Designing a nanobody against a DUF86 domain-containing protein

The target, a DUF86 domain-containing protein from Methanobrevibacter sp.: MIDKNATESMEQAVCYELRNIIKEHGAFYNSEHEGYAILLEEVEELKESVDVIQRYLSDLWTNIRNNEIKNINLDGIGNWARSAAEEAIQVAAVSEKFLSSVNKNTL

The starting nanobody, numbered sequentially rather than by an antibody scheme: QVQLQESGGGLVQAGGSLRLSCAASGSISGRRSITWYRQAPGKQREWVATMRRRGTAGYASSVEGRFTLSRDNAKNTVYLQMNSLKPEDTAVYYCNLYRGGEDYWGQGTQVTVSS

This is the structural model for those sequences.
Amino acid sequence: MIDKNATESMEQAVCYELRNIIKEHGAFYNSEHEGYAILLEEVEELKESVDVIQRYLSDLWTNIRNNEIKNINLDGIGNWARSAAEEAIQVAAVSEKFLSSVNKNTL
Amino acid sequence: QVQLQESGGGLVQAGGSLRLSCAASGSISGRRSITWYRQAPGKQREWVATMRRRGTAGYASSVEGRFTLSRDNAKNTVYLQMNSLKPEDTAVYYCNLYRGGEDYWGQGTQVTVSS
């Protein structure tokens, strides 16, 4: 489990991003269909970031097996892991906005 | 629906350059991650590069340092600048977008690098 301070920093990033989304697009989705569509887009972008990490891993394995050690692209893996973290923060923020939209309609 | 159209392929001498374009139609498609693949005759399709909607780019080791992605969001277009081309870069180049559980492919553009 990562450090408590790092966990709190992640939660702050989610809160900050939620505030930015609300500033740009309003506090609530207009419908459950809109909420789902936006959430789906963020999840698919997260998936793409993970897929790129896997493509870097496949390249790495090929170079290792062939004894053709080019610059091992760990920088690429690390950079795309950060991209995946950014998309995960977006997923979390969008899901909170969606939950707020649903709760507004049921209260 | 999303439609993708590649352009910019052609015949070039080794050491030369080409710039491929992937134009997307649809209001959201140009704001998604776009991936380039290539396929040479008799070979499996291979990943070339991915451009994230926020500008981060990743490249296969075989092309890193020679190929560069860029994006023009106003035109809904991703460009693949290919420098220092080699005969082994000869292939049909495809752009791809994944959206709503579906893969969208262009028709492909032929790149031929002569020695």

All structures and outcomes here are computed predictions, not laboratory measurements.

Q: In the binder's CDR2, G58 grazes target Y56 and W80, while Y98 in CDR3 rests against target E44 and K47. What happens with G58P and Y98L together?

A: The calculation strongly disfavors this variant, and the starting design remains the parent. No reliable binding arrangement emerges. Proline may strain the backbone, or leucine may be a poor stand-in for a flat ring, but the effects cannot be separated.

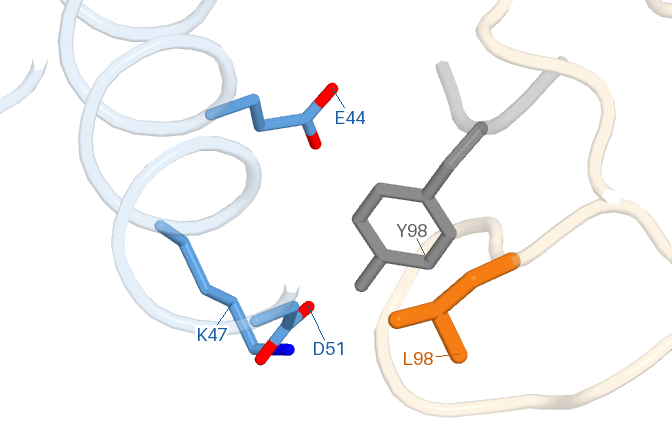
Y98L is shown near target E44, K47 and D51, with the old side chain gray, the new one orange and target residues blue. Only one of the repeated predictions is pictured each time, with dashes for its possible hydrogen bonds; some don't hold up in repeat predictions, and the text doesn't count them.

Q: Binder R99, in CDR3, only brushes target E44. What does R99K do?

A: It is expected to enhance affinity and becomes the parent. Lysine keeps the positive charge and is just as marginal a contact. Elsewhere, binder R53 gains a salt bridge to target E41, while binder R32 loses one to target E45 and binder R52 loses a hydrogen bond to target S83. Any benefit seems indirect.

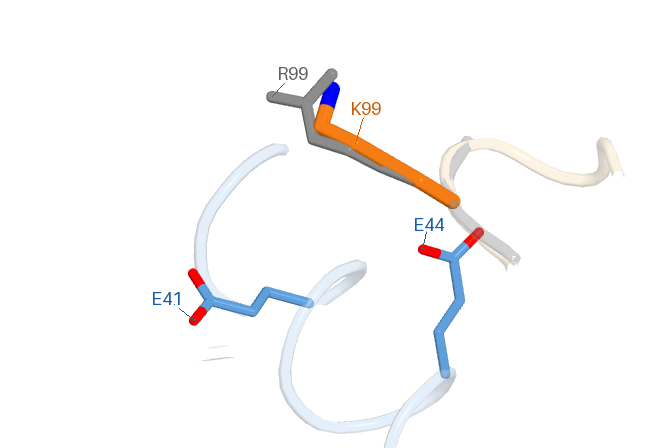
R99K is shown with target E41 and E44.

Q: Binder T50, in CDR2, lies against target V52 and hydrogen-bonds to target R55. How does T50I fare?

A: The modelled interface deteriorates, so T50 stays. Isoleucine packs against target E48, V52 and W80 but cannot make the bond to R55, and binder S33 loses its backbone bond to target E45. Threonine probably suits this spot because it offers both a methyl group for packing and a hydroxyl for bonding.

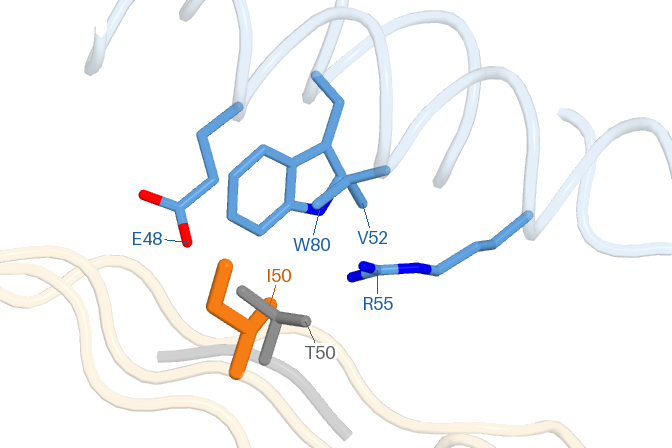
T50I is shown with target E48, V52, R55 and W80.

Q: Binder R52, in CDR2, packs against target W80, S83 and E87, bonds to the S83 backbone and forms salt bridges with E86 and E87. What follows from R52T?

A: The calculation finds little difference, and the parent is kept. Threonine retains only the W80 packing, but salt bridges form from binder R32 to target E45 and from binder R54 to target E87. These may compensate, a reminder that a residue with many contacts can still be replaceable.

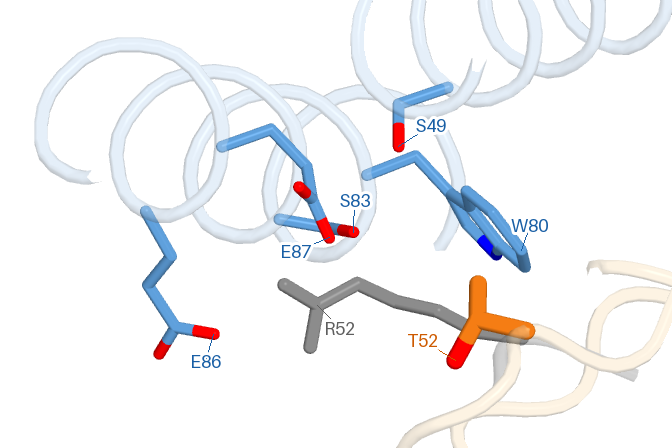
R52T is shown with target S49, W80, S83, E86 and E87.

Q: Binder T56, also in CDR2, sits against target W80. What is the effect of T56D?

A: Affinity is expected to fall, and the substitution is dropped. Aspartate still touches W80, but binder S33 loses its hydrogen bonds to target E45. A carboxylate is probably a poor partner for an aromatic ring, especially on so acidic a surface.

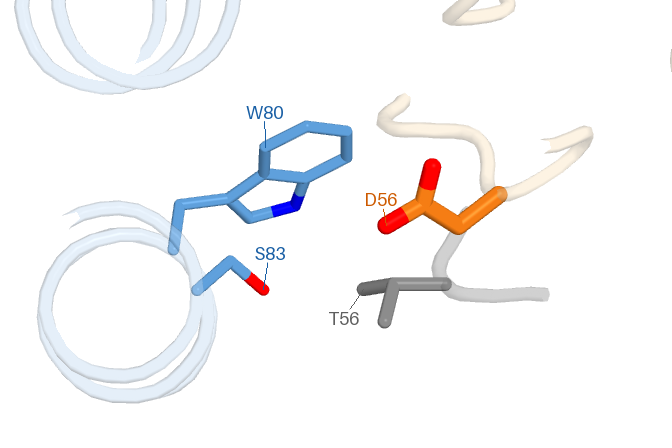
T56D is shown with target W80 and S83.

Q: Binder R53, in CDR2, forms salt bridges with target E41, E42 and E87, packs on E45 and hydrogen-bonds to Q90. How does R53Q compare?

A: It is disfavored by the calculation, so R53 remains. Glutamine makes no lasting contact with the target. Binder R31 and R32 pick up salt bridges to target E42 and E41, respectively, but apparently not enough to replace a long, positive side chain that, in this parent, reaches into a cluster of glutamates.

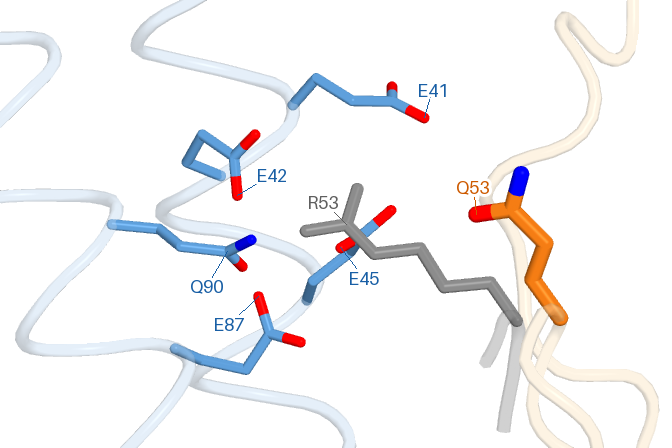
R53Q is shown with target E41, E42, E45, E87 and Q90.

Q: Binder T56 touches target W80, and the backbone of G101 in CDR3 hydrogen-bonds to target E44. What comes of combining T56L and G101E?

A: The modelled interface deteriorates, and neither substitution is kept. Leucine maintains the W80 packing, whereas the new glutamate loses the backbone bond and finds no stable partner. Repulsion from target E44 is plausible, though this pair cannot show which change is responsible.

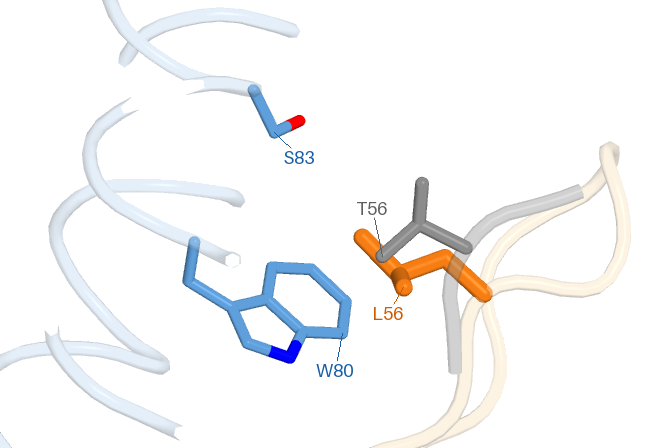
T56L is shown with target W80 and S83.

Q: Binder Y98 packs against target E44 and K47. What does Y98F, which removes only its hydroxyl, do?

A: This variant is expected to reduce affinity, so tyrosine stays. Phenylalanine packs against the same residues, and the contacts do not explain the loss. A polar tip may simply suit these charged surroundings better.

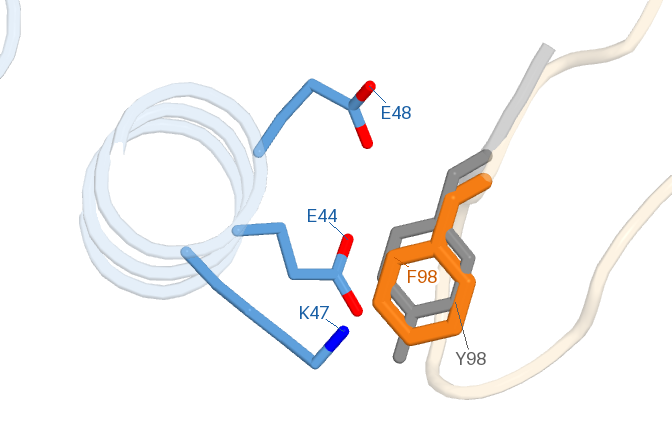
Y98F is shown with target E44, K47 and E48.

Q: Binder T56 rests on target W80. How does the uncharged substitution T56N fare?

A: The calculation disfavors it, and the parent stands. Asparagine keeps the W80 contact and even adds a hydrogen bond to target S83. Taken with T56D, this suggests that nonpolar contact with the ring matters more here than extra polar groups.

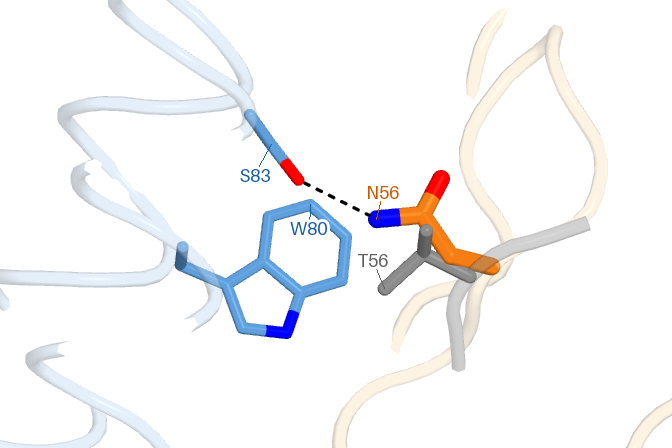
T56N is shown with target W80 and S83.

Q: Binder R32, in CDR1, packs against target E41 and forms a salt bridge with E44. What happens with R32N?

A: The modelled interface deteriorates sharply, and R32 is retained. The nanobody can no longer be placed on the target with confidence. Asparagine is shorter and neutral, so the arginine's reach and charge probably help anchor this loop among the glutamates.

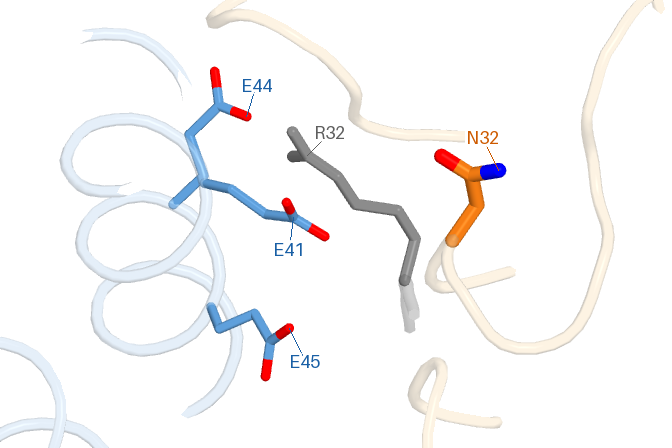
R32N is shown with target E41, E44 and E45.

Q: Binder R52 contacts target W80, S83, E86 and E87, while A57 in CDR2 only skims W80. What do R52L and A57F do together?

A: A large drop in affinity is predicted, and both are discarded. There is no dependable model of the complex to inspect. Since R52T was tolerated, losing the arginine is unlikely to be the whole explanation. Leucine may fit badly, or phenylalanine may crowd target W80.

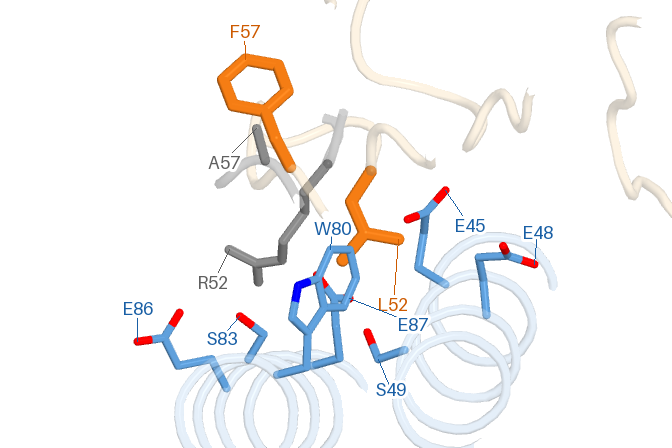
R52L and A57F are shown with target E45, E48, S49, W80, S83, E86 and E87.

Q: Binder R32 contacts target E41 and E44, and binder R53 reaches target E41, E42, E45, E87 and Q90. What is the result of R32K with R53Q?

A: The pair is disfavored by the calculation and is not carried forward. Lysine preserves the E44 salt bridge, while glutamine again has no persistent contact. R53Q was unfavorable alone and could account for the result. The complex remains modellable, unlike with R32N, hinting that charge matters at binder position 32.

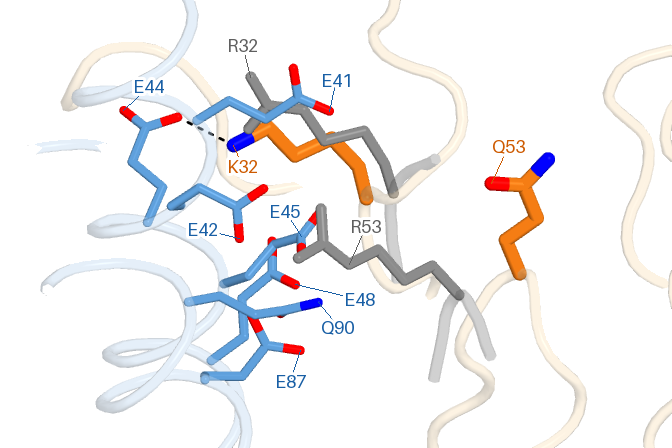
R32K and R53Q are shown with target E41, E42, E44, E45, E48, E87 and Q90.

Q: Binder R52 engages target W80, S83, E86 and E87, and binder Y98 lies against target E44 and K47. How does R52L with Y98I perform?

A: The calculation strongly disfavors it, leaving the parent unchanged. No trustworthy placement is found. Both variants containing R52L have now done this, as have both with a nonaromatic residue at 98, but none isolates either change.

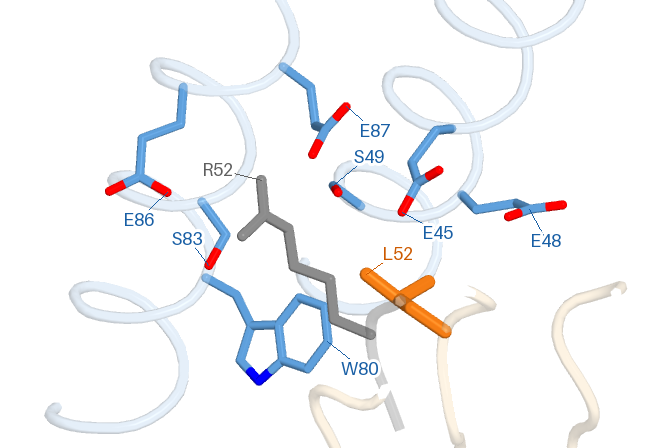
R52L is shown with target E45, E48, S49, W80, S83, E86 and E87.

Q: Binder S33, in CDR1, hydrogen-bonds to target E45 through backbone and side chain and packs on E48. Binder R52 contacts target W80, S83, E86 and E87. What do S33A and R52N do together?

A: The modelled interface improves, and this variant becomes the parent. Alanine keeps the backbone bond and the packing, while asparagine touches W80 and hydrogen-bonds to S83. As with R52T, binder R32 gains a salt bridge to target E45 and binder R54 one to target E87, although binder R53 loses target E41. Smaller side chains may let the neighboring arginines settle better, but neither substitution can be credited alone.

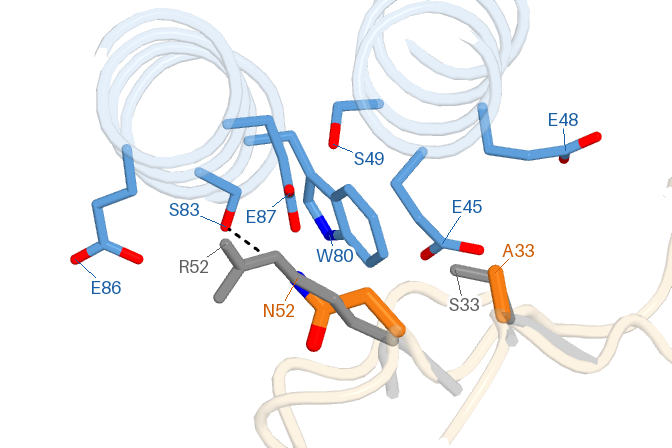
S33A and R52N are shown with target E45, E48, S49, W80, S83, E86 and E87.

Q: In this parent, binder T56 still packs against target W80. What does T56L do by itself?

A: It is expected to enhance affinity and is carried forward. Leucine stays on W80, probably offering the ring more nonpolar surface. Binder R32 trades target E45 for E41 and E48, the backbone bond of binder A33 moves from target E45 to E48, and binder N52 loses its bond to target S83. This casts suspicion on G101E in the earlier pairing, although the parent has also changed.

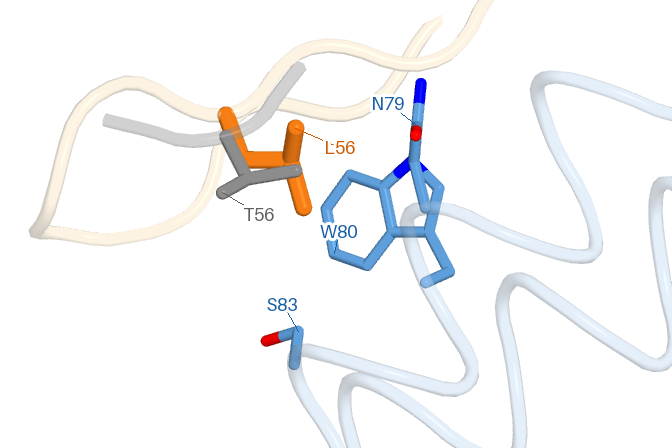
T56L is shown with target N79, W80 and S83.

Q: Binder G58 lightly touches target Y56 and W80, and the backbone of binder Y59 hydrogen-bonds to target Y56. What follows from G58R with Y59W?

A: Predicted affinity falls steeply, so the parent is kept. The nanobody docks differently, with the tryptophan making no consistent contact. The arginine packs against target N79 and R82 and pairs with E86, but sits close to R82's like charge. The original arrangement may lack room for one or both larger residues.

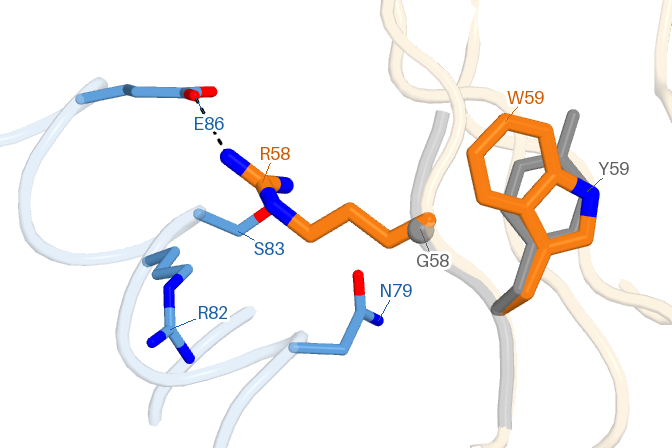
G58R and Y59W are shown with target N79, R82, S83 and E86, with the old binder superimposed on the new pose.

Q: Binder R53 now packs against target E45 and forms a salt bridge with it. What is the effect of R53N?

A: The modelled interface is essentially as good as before, and the parent is retained. Asparagine makes only glancing contact with E45. The contrast with R53Q may reflect context, since the arginine then reached a much wider network of target residues.

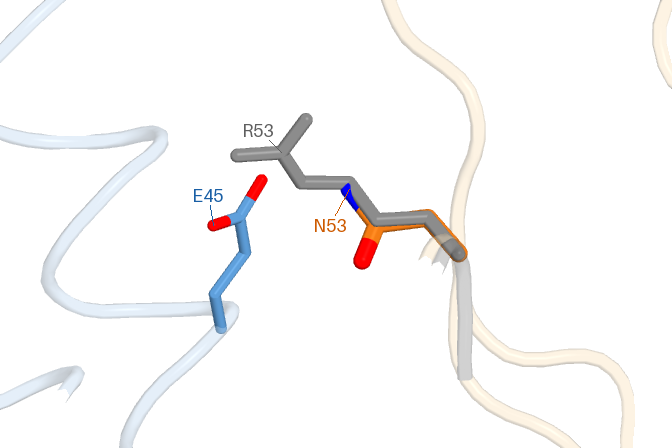
R53N is shown with target E45.

The best design carries S33A, R52N, T56L and R99K. Its interface is confidently modelled, and the calculation strongly favors it over the start.

Its sequence is: QVQLQESGGGLVQAGGSLRLSCAASGSISGRRAITWYRQAPGKQREWVATMNRRGLAGYASSVEGRFTLSRDNAKNTVYLQMNSLKPEDTAVYYCNLYKGGEDYWGQGTQVTVSS

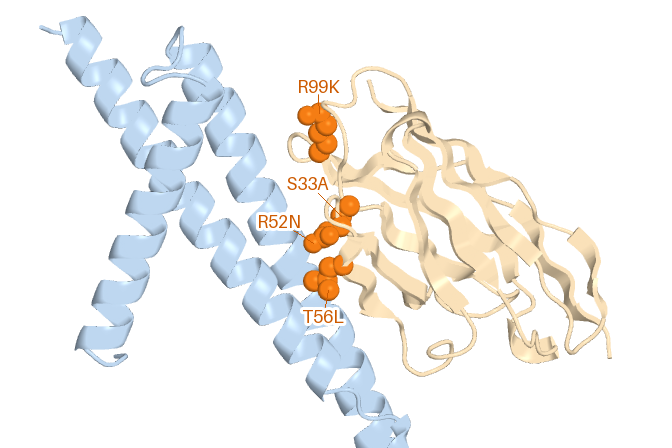
The final complex is shown with the target pale blue, the binder pale orange and side chains that differ from the start as orange spheres.

Against this acidic, helical surface, the predictions favor a long, positive side chain at binder position 32, facing target E41, E44 and E48. Binder K99, R53 and R54 add salt bridges to target E41, E45 and E87, respectively, though R53 appears replaceable in the final setting. Binder position 98 prefers tyrosine against target E44 and K47, while G100 and G101 bond to E44 through their backbones.

At target W80, the predictions favor leucine at binder position 56 and accept a small polar residue at 52, with asparagine favored alongside alanine at 33. Near target V52 and R55, they favor threonine at binder position 50. The untested binder residues T35, Y37, W47 and S61 complete the modelled contacts with target R55, Y56, D59 and N63.

The predictions argue against asparagine at binder position 32, aspartate or asparagine at 56, and losing the hydroxyl at 50 or 98. Leucine at 52, nonaromatic residues at 98, glutamate at 101, proline at 58 and added bulk at 57 to 59 also warrant caution, although each was tested only in combination.